Client: The target is a PIN domain protein from Betaproteobacteria.

Target sequence: MAEVPDTTEALVLDTNIALDLFVFEDPATESLRAALAGGQWIATTAMREELVRVLAYPQIARRLTAQTRPAQAVLDAFDRCTRLVAEAPKAAYTCKDPDDQKFIDLAAAHRATLVSKDDAVLCMAKRLARVGVHVCREWSPSHVD

Starting minibinder: QFEEFMEEFREEWRELREQARRGEHRLYLKFMRRAAREMAEEYEEHRRRRRRRRRRFSRRRLRELEEIVANFPNFETEEDFMAAIEDFFRSQ

In silico complex, binder last:
Amino acid sequence: MAEVPDTTEALVLDTNIALDLFVFEDPATESLRAALAGGQWIATTAMREELVRVLAYPQIARRLTAQTRPAQAVLDAFDRCTRLVAEAPKAAYTCKDPDDQKFIDLAAAHRATLVSKDDAVLCMAKRLARVGVHVCREWSPSHVD
Amino acid sequence: QFEEFMEEFREEWRELREQARRGEHRLYLKFMRRAAREMAEEYEEHRRRRRRRRRRFSRRRLRELEEIVANFPNFETEEDFMAAIEDFFRSQ
């Protein structure tokens, strides 16, 4: 199946990276923000639902309260920055953390870059490259080949 | 201060146990492990602020902390959990 356009790299971000962007405002995500404007970030409904649950966790909710920011504002930002796509079939490789499998499946289906700091994902980098997924801890637009 | 830092871990332990009582702790634990790692990095940065050099916890050391948190069911009491956390930080 031929994919067009060939110049736009799809990005899949796990929930921790979404938190780095919108809750913790981690400086390491500064370069990733350019990709958000370009529509490169794809997500499924299941990933959004995980974000909804995580935003209610006390350690996250305390951070949001200290910032005077409701969880809905984070969800609104997520919705503005993502393209919602269909769930992907299970990829060839299984993650030890079942909660991360959906990110791997989507990245494989779209031959995307998967951004994650989770060792359960990072340890799979060579295997995932075989199915077209580039796994990285930090993303930089100038460093993508 | 160290005591205030340890109190944050105590509060996270209590919430982790409440999540476990409801059978909802798997996903919570994933983000608690992240939170523990970030708290350790913040503590190390705060503690070393007055020195010419900074020493960050290695990735291996941070994984050791995550293991303590992941093994929370093996601690019988809050005090046992807190002692393991304290030992991690004092062994630096």

Consultant: All structures and effects discussed here are computed predictions, so real binding may differ.

Client: What happens with the binder swaps Ala35→Leu, Glu38→Val and Pro73→Asp?

Consultant: On helix 2, Ala35 rests against target Gln59 and Glu38 grazes target Phe24, while Pro73 on helix 3 has no lasting target contact. Together the swaps are predicted to stabilize the complex, and they carry forward. Leu35 reaches target Phe24, Gln59 and Arg63, and Val38 also meets Phe24. Covering that aromatic ring with nonpolar groups plausibly helps, though no swap is isolated.

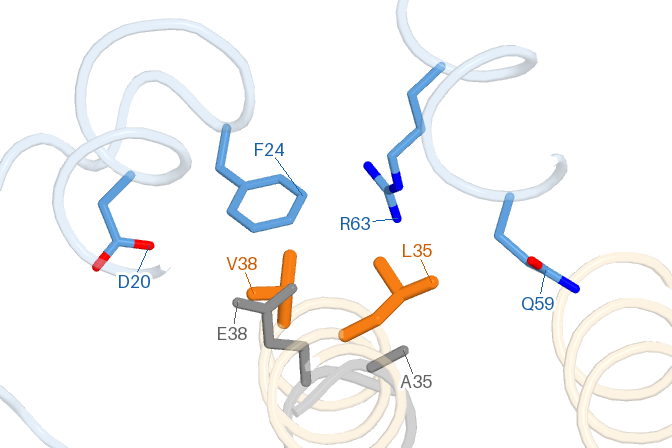
Ala35→Leu and Glu38→Val near target Phe24, Gln59 and Arg63, with old side chains gray, new ones orange and target residues blue. Only one of the repeated predictions is pictured each time, with dashes for its possible hydrogen bonds; the discussion ignores those that don't recur across predictions.

Client: And Phe5→Val?

Consultant: Phe5, on helix 1, makes no stable contact with the target. The variant is a better predicted binder and becomes the best design so far. Val5 makes none either, so the contacts do not explain the gain.

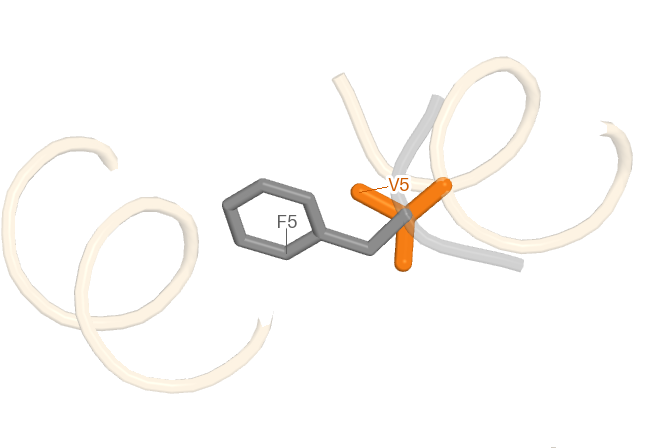
Phe5→Val, with no target residue near enough to draw.

Client: What about Leu27→Arg?

Consultant: Leu27, on helix 2, lies against target Glu50 and Asp99. In this design, the swap is predicted to diminish binding sharply, so leucine stays. No reliable bound arrangement emerges, which leaves the cause unclear.

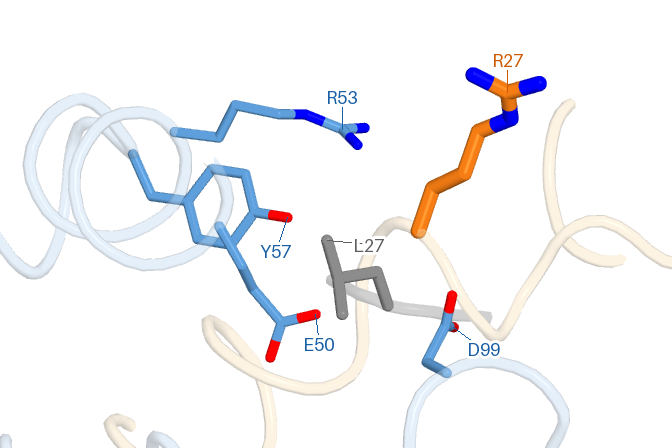
Leu27→Arg overlaid on the earlier pose, near target Glu50, Arg53, Tyr57 and Asp99.

Client: How does Tyr28→Trp fare?

Consultant: Tyr28, on helix 2, touches target Tyr57 and Gln59 and hydrogen-bonds to the latter. Tryptophan is predicted to destabilize the complex severely and is dropped. It contacts target Tyr57, Gln59 and Ile60, but the hydrogen bond disappears and the binder sits differently. A bulkier ring lacking the hydroxyl probably fits less well.

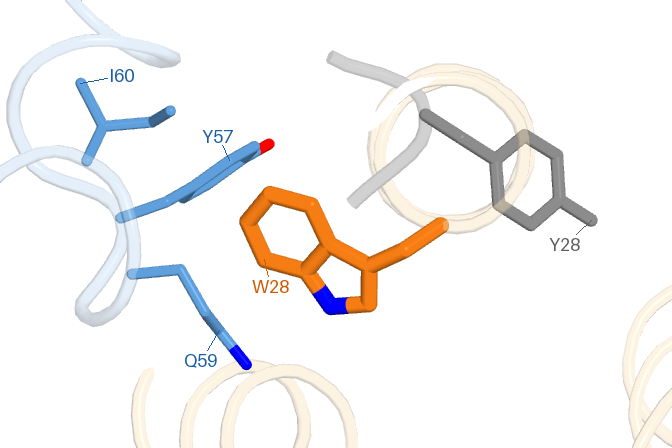
Tyr28→Trp beside target Tyr57, Gln59 and Ile60.

Client: What of Glu11→Trp, Arg26→Val, Arg34→Asn and Arg63→Pro together?

Consultant: Each original residue forms salt bridges: Glu11 with target Arg62, Arg26 with target Asp97 and Asp99, Arg34 with target Asp20 and Asp26, and the binder's Arg63 with target Asp119. This is a poorer predicted binder and is not kept. Trp11 leans on target Arg62 and Asn34 hydrogen-bonds to target Asn16 and Lys117, but all those bridges vanish. Lost charge pairing is the likely cost, and proline may also disturb helix 3.

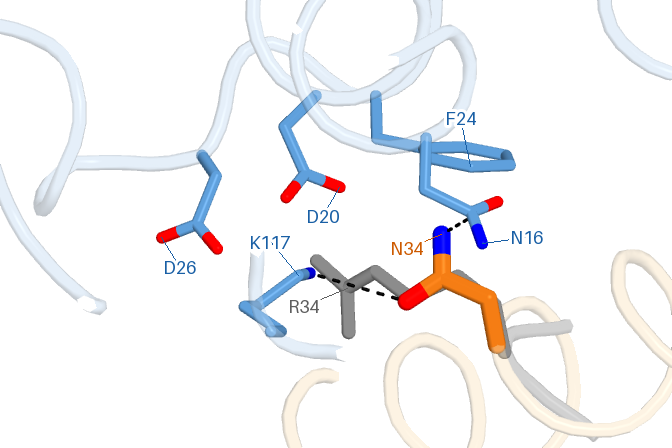
Arg34→Asn among target Asn16, Asp20, Asp26 and Lys117.

Client: And Glu8→Thr, Arg26→Lys, Lys30→Phe and Arg63→Ile?

Consultant: Glu8 pairs with target Arg62, and Lys30 with target Asp97 and Asp100, while the binder's Arg26 and Arg63 hold the aspartates just mentioned. The set is predicted to diminish binding greatly and is discarded. The binder cannot be placed with confidence. Removing positive charges that face acidic residues may contribute, but no single swap can be blamed.

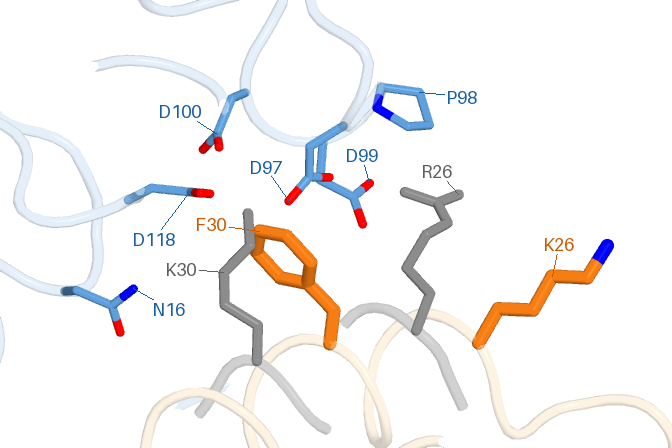
Lys30→Phe and Arg26→Lys near target Asp97, Pro98, Asp99 and Asp100.

Client: What does Glu11→Asp do?

Consultant: Glu11, on helix 1, forms a salt bridge with target Arg62. Predicted binding is essentially unchanged, and glutamate stays. Asp11 makes the same bridge, suggesting that either length of acidic side chain serves.

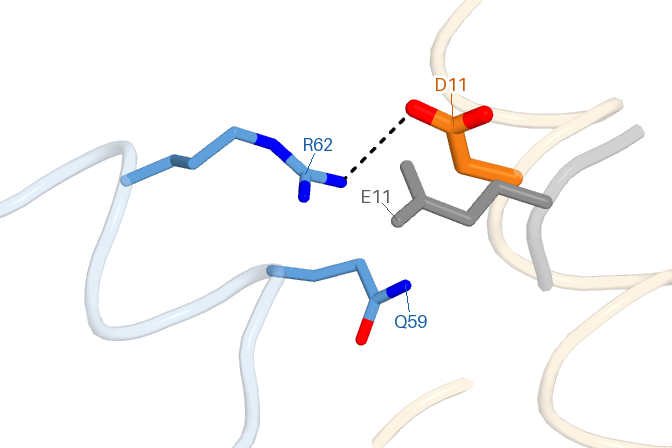
Glu11→Asp beside target Gln59 and Arg62.

Client: And Glu8→Trp?

Consultant: Glu8, a helical turn away, also pairs with target Arg62. This swap is predicted to destabilize the complex and is left out. Trp8 only brushes target Gln59, and binder Tyr28 loses its hold on that residue, hydrogen bond included. New packing elsewhere apparently cannot make up for the lost polar interactions.

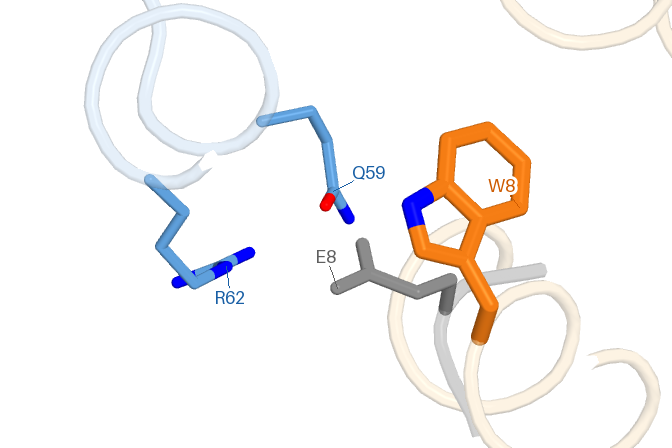
Glu8→Trp near target Gln59 and Arg62.

Client: How about Leu27→Glu?

Consultant: Leu27 touches target Glu50 and Asp99. The variant is a far poorer predicted binder, so it is set aside. There is no dependable pose to inspect, but a negative charge between those acids would probably be repelled.

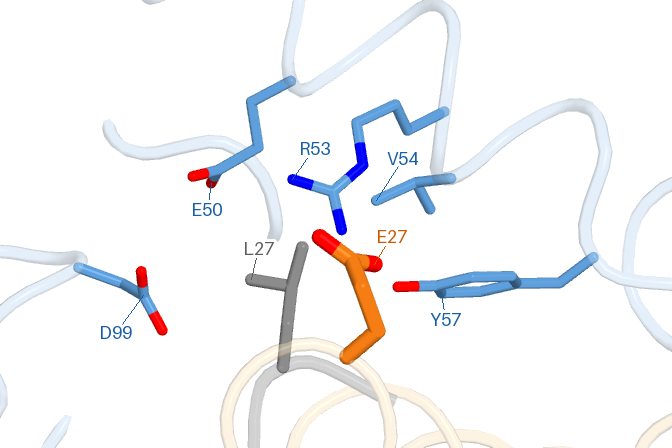
Leu27→Glu overlaid on the earlier pose, near target Glu50, Arg53 and Asp99.

Client: What comes of Glu11→Trp, Arg26→Lys and Glu42→Tyr?

Consultant: Glu11 and Glu42 pair with target Arg62 and Arg63 respectively, while Arg26 bridges target Asp97 and Asp99 and rests on Pro98. The combination is predicted to destabilize the complex greatly and is not adopted. Its placement is too uncertain to read contacts from. Losing the acids may matter, as may lysine's shorter reach, but these effects cannot be separated.

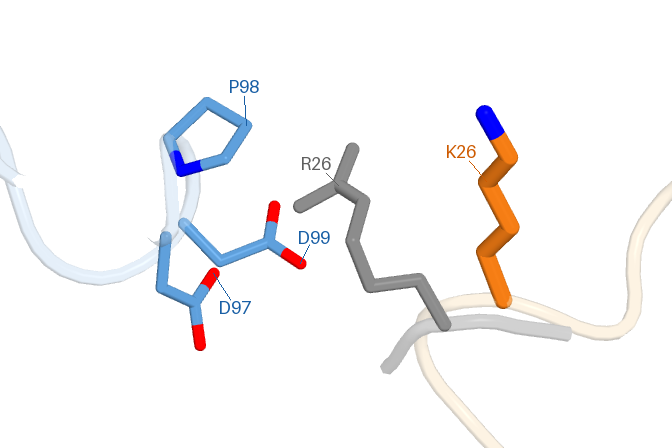
Arg26→Lys beside target Asp97, Pro98 and Asp99.

Client: And Glu12→Met?

Consultant: Glu12, on helix 1, lies against target Gln59. Methionine is predicted to boost binding and joins the best design so far. It only skims Gln59, so the contacts offer no clear explanation.

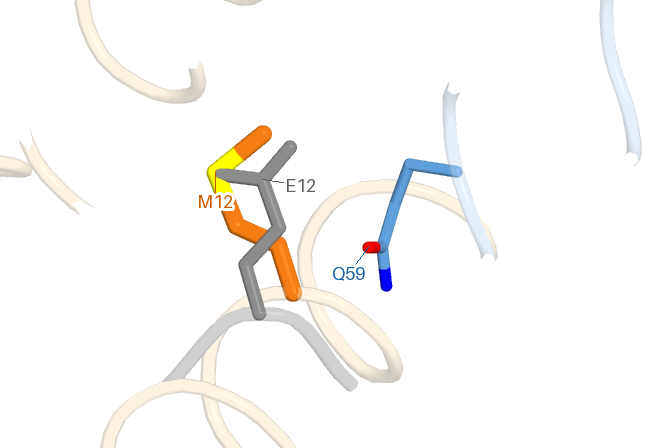
Glu12→Met next to target Gln59.

Client: What about Leu27→Arg with Phe89→Tyr and Ser91→Arg?

Consultant: Leu27 still touches target Glu50 and Asp99, and the other two, on helix 4, have no lasting target contact. Predicted binding stays about level, and the swaps are not kept. Arg27 forms salt bridges with both acids but approaches the target's positive Arg53 and Lys102, so attraction and repulsion may cancel. The contrast with arginine's earlier showing could reflect Met12 or the accompanying swaps.

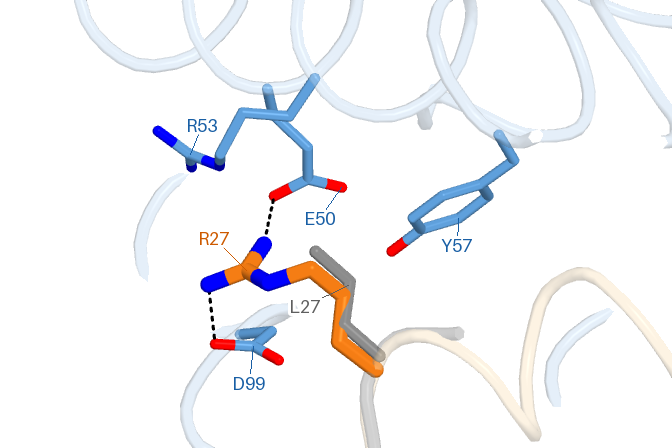
Leu27→Arg among target Glu50, Arg53, Tyr57 and Asp99.

Client: How do Met32→Phe, Leu35→Lys and Val38→Leu fare?

Consultant: Along helix 2, Met32 touches target Gln59, Leu35 touches target Phe24, Gln59 and Arg63, and Val38 shares Phe24. The result is a much poorer predicted binder and is rejected. None of the new side chains keeps a stable target contact, and binder Glu8 loses its salt bridge. Added bulk and a positive charge near target Arg63 may together spoil the fit.

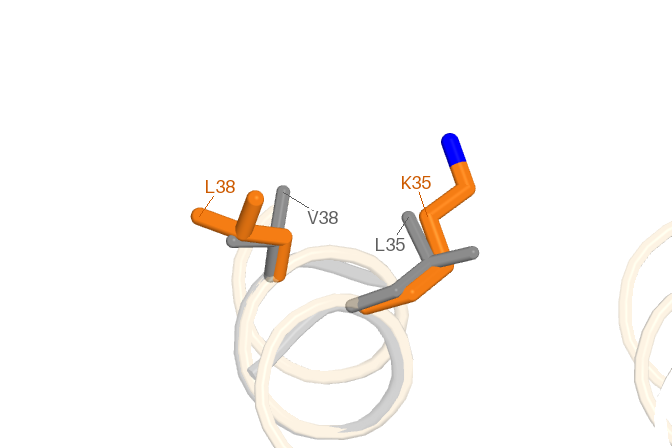
Leu35→Lys and Val38→Leu, with no target residue near enough to draw.

Client: What does Tyr28→Trp do with Met12 present?

Consultant: Tyr28 still contacts target Tyr57 and hydrogen-bonds to target Gln59. The swap is predicted to diminish binding, so tyrosine remains. Trp28 lies on target Tyr57 and Pro58, and binder Glu11 loses its salt bridge. Both tryptophan variants lack the hydrogen bond to Gln59, which suggests that it matters.

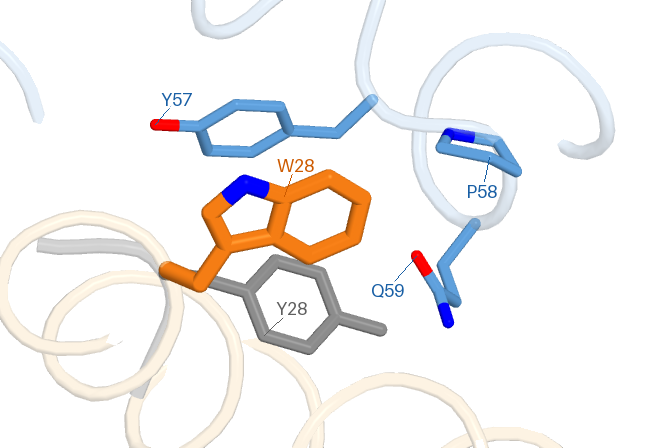
Tyr28→Trp beside target Tyr57, Pro58 and Gln59.

Client: And Glu15→Arg, Phe31→Met, Arg34→Lys and Val38→Ser?

Consultant: Glu15 has no steady target partner, whereas Phe31 nestles among target Thr15, Asn16, Leu19, Val54 and Tyr57. Arg34 bridges target Asp20 and Asp26, and Val38 meets target Phe24. These swaps are predicted to destabilize the complex and go no further. Arg15 gains target Pro58 and Ser38 retains Phe24, but Met31 keeps only Val54 and Tyr57, and Lys34 loses Asp26. A less filled pocket and reduced charge pairing are plausible causes.

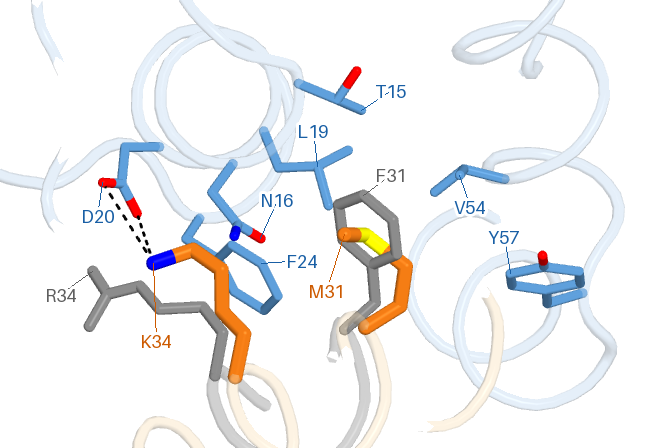
Phe31→Met and Arg34→Lys near target Asn16, Leu19, Asp20, Val54 and Tyr57.

Client: What of Leu27→Arg with Arg50→Gly and Asp80→Glu?

Consultant: Only Leu27 steadily touches the target, at Glu50 and Asp99. The variant is a comparable predicted binder, so the best design so far stands. Arg27 again pairs with both acids while sitting near target Arg53 and Lys102, perhaps with little net benefit.

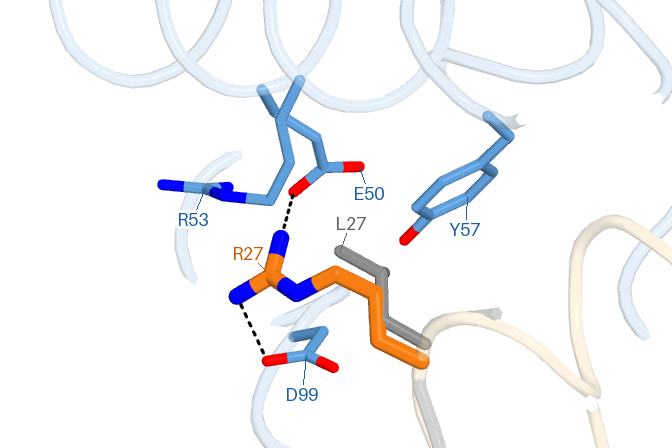
Leu27→Arg near target Glu50, Arg53, Tyr57 and Asp99.

Client: And Leu27→Arg with Phe72→Met, Glu86→Arg and Phe89→Tyr?

Consultant: Leu27 rests on target Glu50 and Asp99, while the others, on helices 3 and 4, lack stable target contacts. This set is predicted to boost binding and is kept. Arg27 bridges to target Asp99, still near Arg53, and the other new residues stay off the interface. On helix 1, Glu11 trades its salt bridge for a backbone hydrogen bond with target Gln59, Met12 settles against that glutamine, and Glu15 meets target Pro58. Those adjustments may help, but no single swap can take the credit.

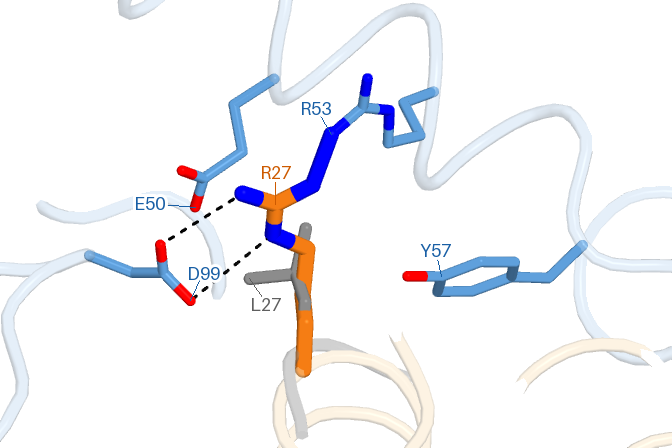
Leu27→Arg with target Glu50, Arg53, Tyr57 and Asp99.

Client: Which design comes out best overall?

Consultant: That last variant, a far better predicted binder than the start, with a confidently modelled interface. It carries Phe5→Val, Glu12→Met, Leu27→Arg, Ala35→Leu, Glu38→Val, Phe72→Met, Pro73→Asp, Glu86→Arg and Phe89→Tyr.

Final sequence: QFEEVMEEFREMWRELREQARRGEHRRYLKFMRRLARVMAEEYEEHRRRRRRRRRRFSRRRLRELEEIVANMDNFETEEDFMAAIRDFYRSQ

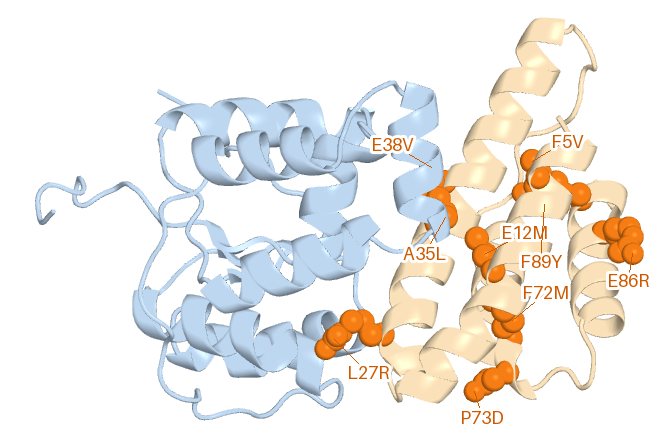
The final complex, with the target pale blue, the binder pale orange and side chains that differ from the start as orange spheres.

Client: So what does this target want from a binder?

Consultant: The predictions favor an interface carried by helix 2, with a largely nonpolar center. Phe31 fills the pocket around target Leu19, Val54 and Tyr57, Tyr28 hydrogen-bonds to target Gln59 with Met32 alongside, and Leu35 and Val38 cover target Phe24.

Around that center, they favor complementary charges: Arg26 and Lys30 for target Asp97, Asp99 and Asp100, Arg34 for target Asp20 and Asp26, and binder Arg63 for target Asp119. Acidic side chains at binder positions 8 and 42 suit target Arg62 and Arg63. Much of this rests on grouped swaps, so individual contributions are uncertain.

Binder position 27 accepts leucine or, depending on the rest of the sequence, arginine. The predictions argue against glutamate there, tryptophan at 8 or 28, adding bulk and charge together across 32, 35 and 38, and removing several salt bridges at once.